# A nanobody against a Neptunomonas lipoprotein, mutation by mutation

The starting design was a 122-residue nanobody (VHH) that set all three of its binding loops, the CDRs, against a largely loop-built surface of a lipoprotein from Neptunomonas. All structures here were computer models, and all binding outcomes were predictions from them, not measurements.

Target sequence: MKLLGPLLCCIWLTACTTHGVQNPNYTQVRSSLVVNDINNYGCAQPLISDIEYIIDTGVRVTETELHDHYSTTGCSVSGTLLDNGLVKDFTFDFGGLIYINDGTTIACGPSCCADPSFEYCTYEE

Starting nanobody: QVQLVESGGGSAQPGGSLRLSCAVSGSIAVIVILGWFRQAPGKQRELVARIRTEDGRTNYADSVKGRFTISRDNGWNTVYLQSNSLKPEDSAVYYCNVKLILRGSAKVEDYWGQGTQVTVSS

Co-folded model of the target and the binder:
Amino acid sequence: MKLLGPLLCCIWLTACTTHGVQNPNYTQVRSSLVVNDINNYGCAQPLISDIEYIIDTGVRVTETELHDHYSTTGCSVSGTLLDNGLVKDFTFDFGGLIYINDGTTIACGPSCCADPSFEYCTYEE
Amino acid sequence: QVQLVESGGGSAQPGGSLRLSCAVSGSIAVIVILGWFRQAPGKQRELVARIRTEDGRTNYADSVKGRFTISRDNGWNTVYLQSNSLKPEDSAVYYCNVKLILRGSAKVEDYWGQGTQVTVSS
Repeated sequence: MKLLGPLLCCIWLTACTTHGVQNPNYTQVRSSLVVNDINNYGCAQPLISDIEYIIDTGVRVTETELHDHYSTTGCSVSGTLLDNGLVKDFTFDFGGLIYINDGTTIACGPSCCADPSFEYCTYEE
Repeated sequence: QVQLVESGGGSAQPGGSLRLSCAVSGSIAVIVILGWFRQAPGKQRELVARIRTEDGRTNYADSVKGRFTISRDNGWNTVYLQSNSLKPEDSAVYYCNVKLILRGSAKVEDYWGQGTQVTVSS
């Protein structure tokens, strides 16, 4: 008779009860980016570190905030990243906007745009 | 590589009008935002008006709403500021500003014109 099942179940139930709704943790932008240049502008591929900078320093924005304060450029890249180990798709518009396929949008907002060394900024008050 | 050439400044009487122009040239992939800023002596530079190329939407400083109009040609290479009902308080150096991406670049960059003086007599 295997009595170890209840103990293992309790251990895993404890792990499950700590799961809750965790904040997304986006990491590891993968190097296989696809440039989207529909208008034939000659858009170059951005550095991975520029995308990760927006992930680290940017703000989550609503569609109303995007409409009111940000611009798209018609230059973007598509790729993948990790969210707590799960692979997710994203599109990065060069206006400083990262659209993640879970419905999250991260933007280079006021703090990110205040960095004089960072140039993917379209935020306007 | 990118040049912004402002014109149309000068002197006006109160209630008069001036039309400012800014011609943008260079190896440009896309122009994102076109705007006008101004700076009076002893003051900080302030936004006057801007226009987004994405949807043509405009924003104006409260001090110029209803009097000034920003517009552009269809090519997005020239931006205008029609400045009506001018007041002595509008006297300043006016600067064209453009956010753009150069051809072959992945960066949105800011460029500023050299400025054009507007003087409204009191």

Numbering runs sequentially along each chain and follows no antibody scheme. In CDR1, Ala29 and Val30 rested on the target's Tyr41. In CDR2, Arg50 formed a salt bridge with target Glu124, Arg52 and Arg57 hydrogen-bonded to target His67, and Glu54 to target Thr72. CDR3 followed the target's backbone from Tyr41 to Ala44, then crossed its Phe94, Tyr120 and Glu119.

## CDR3 beside the target's Tyr120 and Cys121

Step 1 introduced A106S, and with it in place the target was predicted to be engaged better than by the starting design. The binder's Ala106 had nestled among target Ala44, Pro46, Phe94 and Tyr120, bonding to the tyrosine through its backbone. Serine kept all of that packing except Ala44 and also hydrogen-bonded to Tyr120. Its hydroxyl likely helped by offering a polar group at little cost in space. This variant became the current lead.

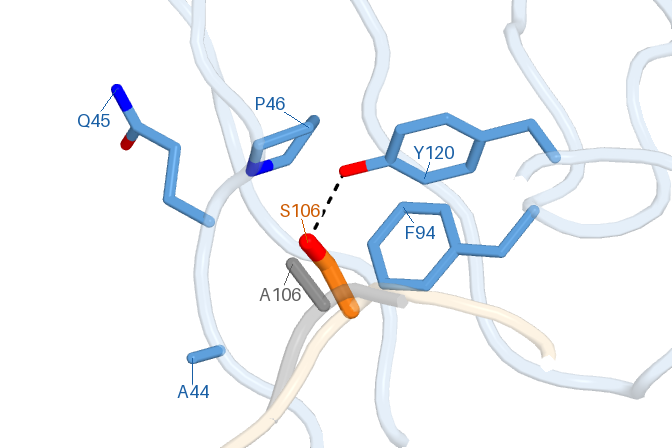
A106S among target Ala44, Pro46, Phe94 and Tyr120, with the old side chain gray, the new one orange and target residues blue. These views use one predicted model apiece and draw its polar contacts as dashes; a bond that most other predictions lack is treated as absent in the text.

In step 2, the K99F variant's predicted affinity sank far below that of the current lead. Lys99 in CDR3 had only grazed target Cys121 and Glu124, yet with phenylalanine the nanobody could not be placed reliably. Such light contacts did not explain the loss, though a rigid, uncharged ring may sit poorly near an acidic side chain.

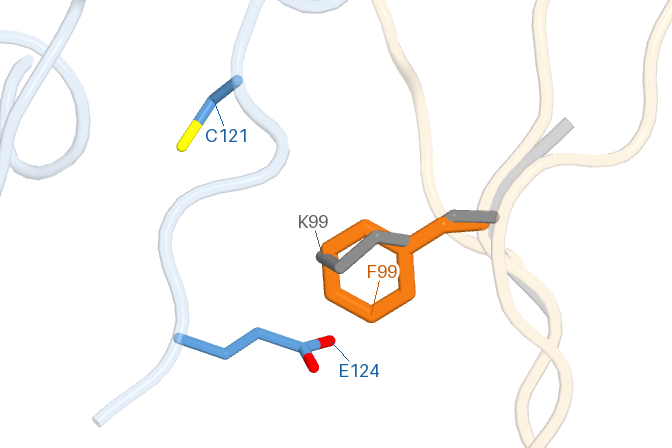
K99F laid onto the earlier design's pose, near target Cys121 and Glu124.

## CDR2 along the target's His67 to Thr72, and the CDR3 flank

Step 3, R52K/R57Y, impaired predicted binding. In CDR2, Arg52 had bonded to target Ser71 and the backbone of His67 and Asp68; lysine bonded to the backbone of His67 and Tyr70 and merely leaned on Ser71. Tyr57 still lay against target His67 but exchanged arginine's hydrogen bonds there for one to Asp68. Despite a new salt bridge from binder Lys99 to target Glu124, CDR3 lost its bonds to target Tyr41 and Gly42. Neither mutation could be blamed separately.

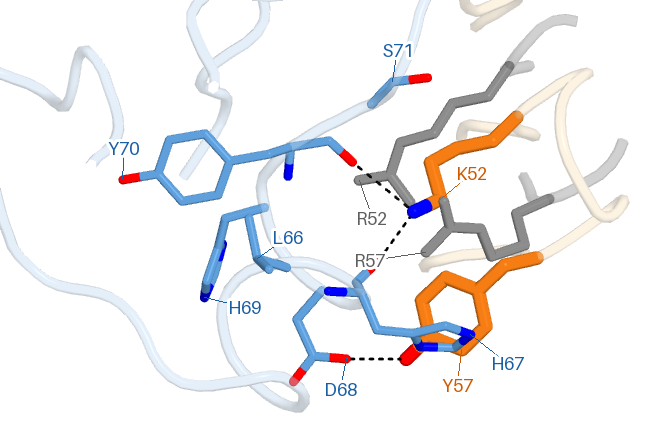
R52K/R57Y beside target His67, Asp68, Tyr70 and Ser71.

In step 4, E54S/E109P raised predicted binding greatly. Ser54 in CDR2 gave up glutamate's hydrogen bonds to target Thr72, while Pro109 in CDR3 removed a negative charge from beside target Glu119. Elsewhere, binder Lys99 gained a bond to the backbone of target Cys121, and binder Val108 settled onto target Phe94. Relief of charge repulsion, perhaps with a stiffer loop, was a plausible cause, but the two mutations were not separated. Both joined A106S in the current lead.

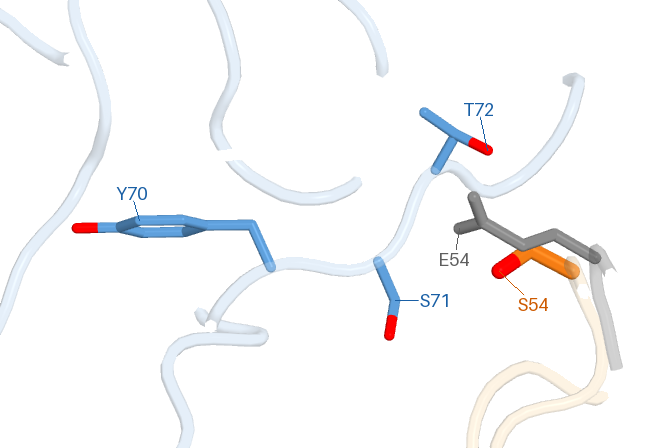
E54S beside target Tyr70, Ser71 and Thr72.

With S106K in place in step 5, the modeled target was engaged far worse than by the current lead. The binder's Ser106 had fitted against target Pro46, Phe94 and Tyr120, whereas lysine yielded no dependable complex. A long, charged side chain was probably too much for this snug, largely nonpolar recess.

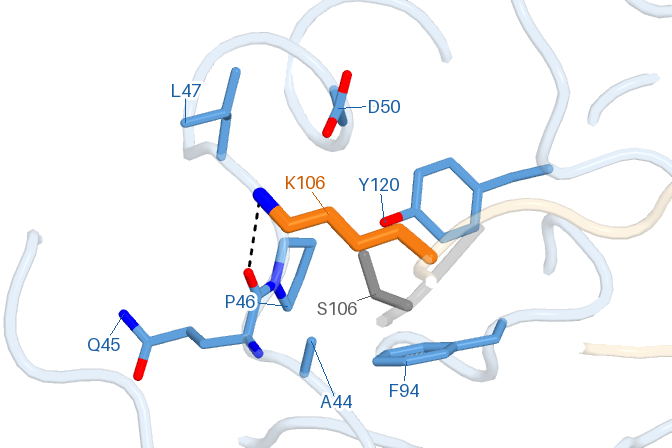
S106K among target Ala44, Pro46, Phe94 and Tyr120.

## Around the target's Glu124

In step 6, the R50S/K99L variant's computed affinity fell far below the current lead's. The pair removed two positive side chains from the binder: Arg50, which paired with target Glu124, and Lys99, which bonded to the backbone of target Cys121. No trustworthy binding arrangement emerged, and either loss could have been responsible.

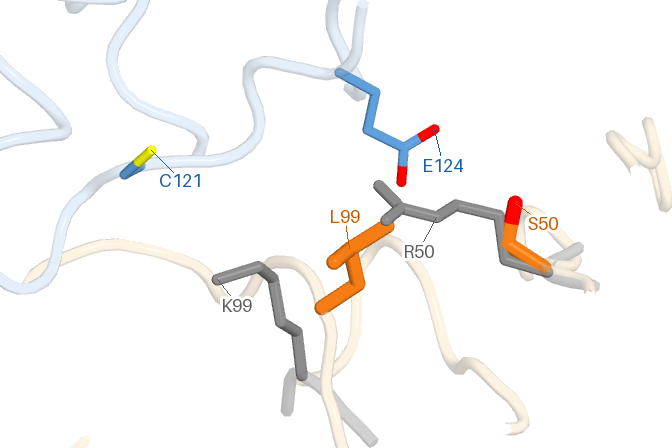
R50S/K99L laid onto the earlier design's pose, near target Cys121 and Glu124.

Step 7, R50V alone, severely impaired predicted binding. Arginine had both lain against target Glu124 and matched its charge, while valine made no consistent contact. The nanobody shifted, and CDR3 lost contacts with target Tyr41, Phe94 and Tyr120. This suggested that Arg50's reach and charge helped orient the whole binder.

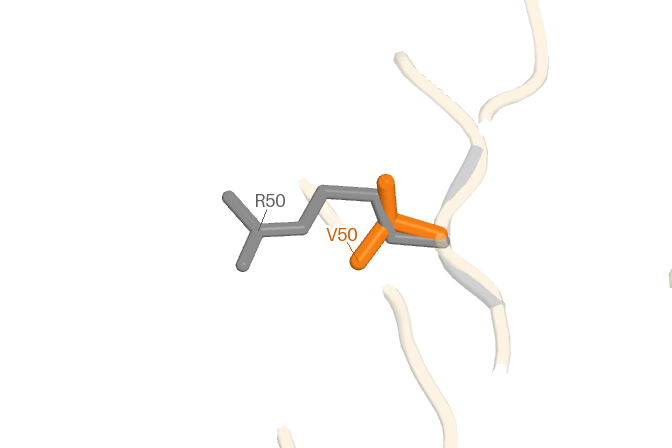
R50V, with the old binder laid onto the new pose and no target residue close enough to draw.

## CDR1, CDR2 and the CDR3 stretch facing the target's Glu119

In step 8, S54E/P109Q lowered predicted binding. The binder's restored Glu54 regained its hydrogen bonds to target Thr72, and Gln109, like proline, only brushed target Glu119. However, the contacts that binder Lys99 and Val108 had gained in step 4 disappeared. Since position 109 stayed neutral, removing its charge was probably not the whole story of that earlier gain: proline, Ser54 or both seemed to matter too.

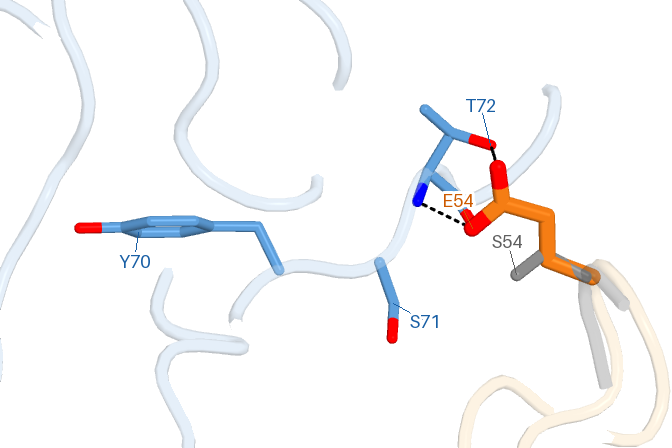
S54E beside target Tyr70, Ser71 and Thr72.

With A29L/K107D in step 9, the target was predicted to be held far more weakly than by the current lead. Leu29 in CDR1 spread from target Tyr41 onto Gly42 and Cys43, while CDR3 lost its backbone bonds to target Gly42 and Ala44. Binder Asp107 turned lysine's salt bridge with target Glu119 into a meeting of like charges. Crowding and repulsion were both credible causes.

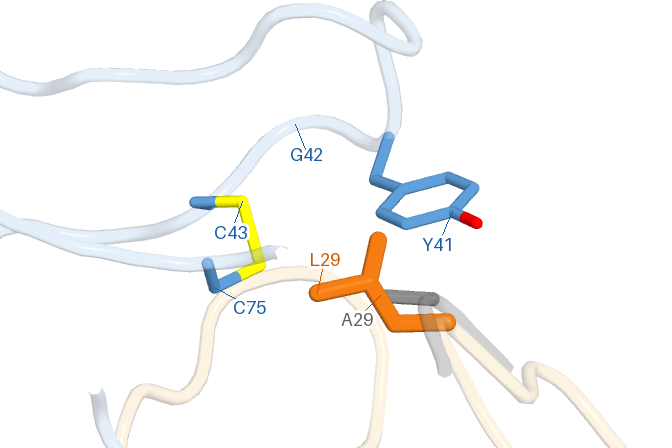
A29L beside target Tyr41, Gly42, Cys43 and Cys75.

In step 10, the R52Q/V108N variant's expected affinity dropped far below the current lead's. Binder Arg52 had bonded to the backbone of target His67 and Tyr70, and binder Val108 had rested on target Phe94 while pairing backbones with Glu119. The variant found no convincing position. Glutamine lacks arginine's reach and charge, and asparagine is a polar partner for an aromatic ring, so either may have hurt.

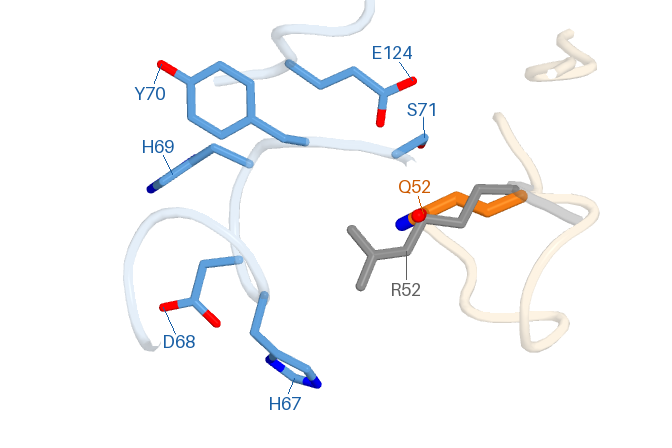
R52Q laid onto the earlier design's pose, near target His67, Asp68, Tyr70 and Ser71.

Step 11, K107S/V108F, was predicted to impair binding. Binder Phe108 kept valine's contact with target Phe94 and spread onto Thr73, Glu119, Tyr120 and Thr122. Binder Ser107, however, offered target Glu119 only a hydrogen bond in place of a salt bridge, and binder Lys99 moved its bond from target Cys121 to Glu119. The wider contact may have failed to repay the lost charge pairing, or the ring itself may have crowded its neighbors.

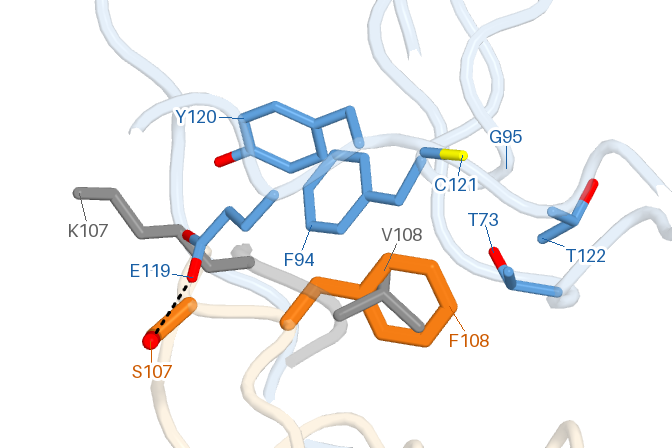
K107S/V108F among target Thr73, Phe94, Glu119, Tyr120 and Thr122.

## The target's Tyr41 to Pro46 loop and its surroundings

In step 12, A29M/R103F lowered predicted binding sharply. Both binder positions had met target Tyr41, Ala29 by packing and Arg103 through a hydrogen bond to its backbone. Methionine added bulk, and a phenylalanine side chain cannot donate that bond, but without a reliable complex the cause remained open.

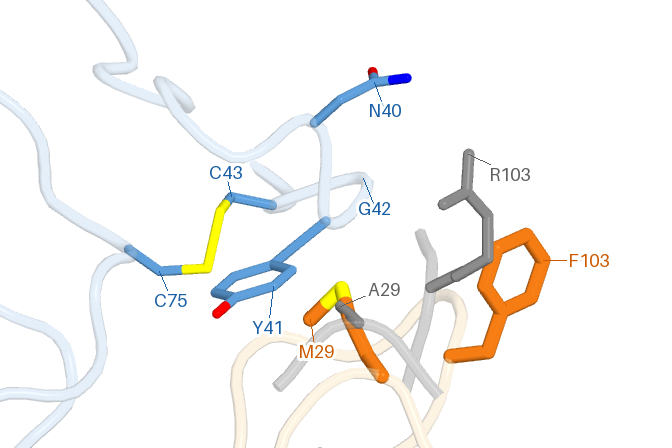
A29M/R103F near target Asn40, Tyr41, Gly42 and Cys43.

With S106T in step 13, the modeled target was engaged less well than by the current lead. Binder Thr106 retained serine's packing and its hydrogen bond to target Tyr120, and also touched target Ala44 and Gln45. No lost contact explained the decline. Read alongside alanine and lysine, it suggested a recess that welcomed a hydroxyl but had little room for even one more methyl group.

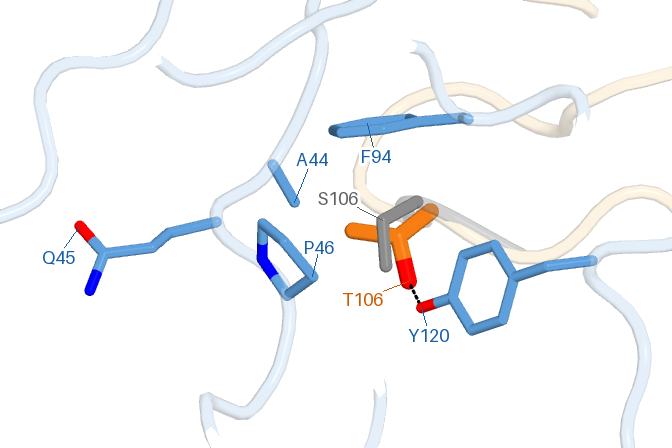
S106T among target Ala44, Gln45, Pro46, Phe94 and Tyr120.

In step 14, the R52S/G104Y variant's predicted affinity lay far below the current lead's. Binder Ser52 bonded to the target backbone at Thr72 instead of His67 and Tyr70, while Tyr104 in CDR3 kept glycine's backbone bond to target Gly42. The nanobody moved, bringing its framework residues Phe37 and Leu47 onto target Glu124 and breaking that residue's salt bridge with binder Arg50. Either mutation could have driven the rearrangement.

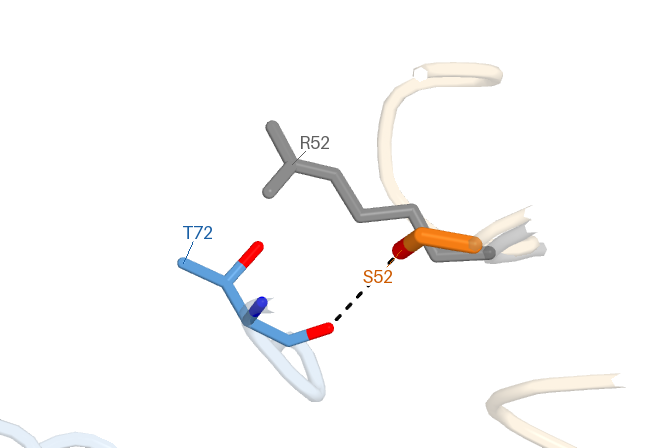
R52S near target Thr72, with the old binder laid onto the new pose.

Step 15, A29Y, greatly impaired predicted binding. The binder's Ala29 had sat against target Tyr41, and tyrosine in its place left no well-defined complex. This single mutation pointed to a shortage of space, consistent with the paired mutations that had put leucine or methionine there.

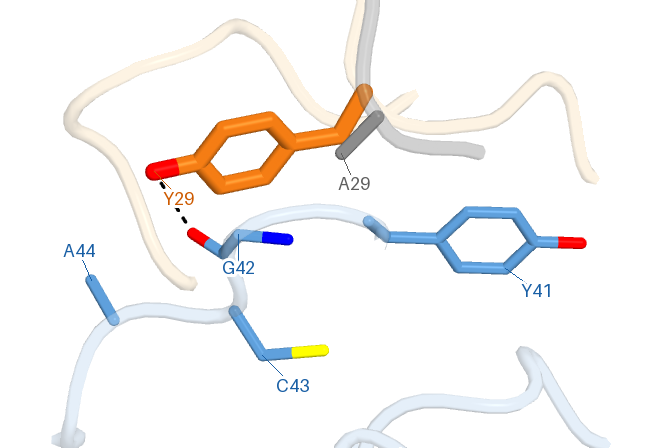
A29Y beside target Tyr41, Gly42, Cys43 and Ala44.

## The interface as a whole

The best design was the lead from step 4, carrying E54S/A106S/E109P. It was predicted to bind far better than the starting nanobody, and its interface was modeled with confidence.

Final nanobody: QVQLVESGGGSAQPGGSLRLSCAVSGSIAVIVILGWFRQAPGKQRELVARIRTSDGRTNYADSVKGRFTISRDNGWNTVYLQSNSLKPEDSAVYYCNVKLILRGSSKVPDYWGQGTQVTVSS

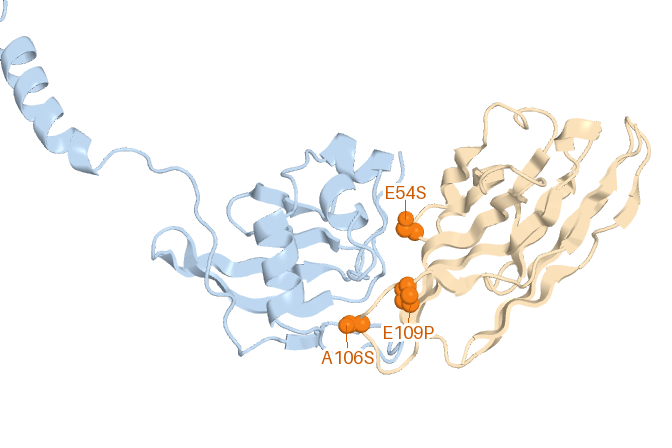
The whole final complex, with the target pale blue, the binder pale orange and the side chains changed by E54S/A106S/E109P as orange spheres.

The predictions favored a binder that met this target's acidic residues with long, positive side chains. The clearest case was Arg50 opposite target Glu124. Lys99, by the backbone of target Cys121, was also worth keeping. Lys107 opposite target Glu119, and Arg52 and Arg57 around target His67 and Asp68, fitted the pattern, although they were only changed in pairs.

The models also favored small side chains where the fit seemed tight: alanine at binder position 29 and serine at 106. Hydrophobic Ile101 and Val108 covered target Phe94, while binder residues 103 to 105 hydrogen-bonded along the backbone of the target's Tyr41 loop. Ser54 and Pro109 were preferred together. The predictions argued against bulk at binder positions 29 and 106, acidic residues near target Glu119, and giving up charge pairs for a larger contact area.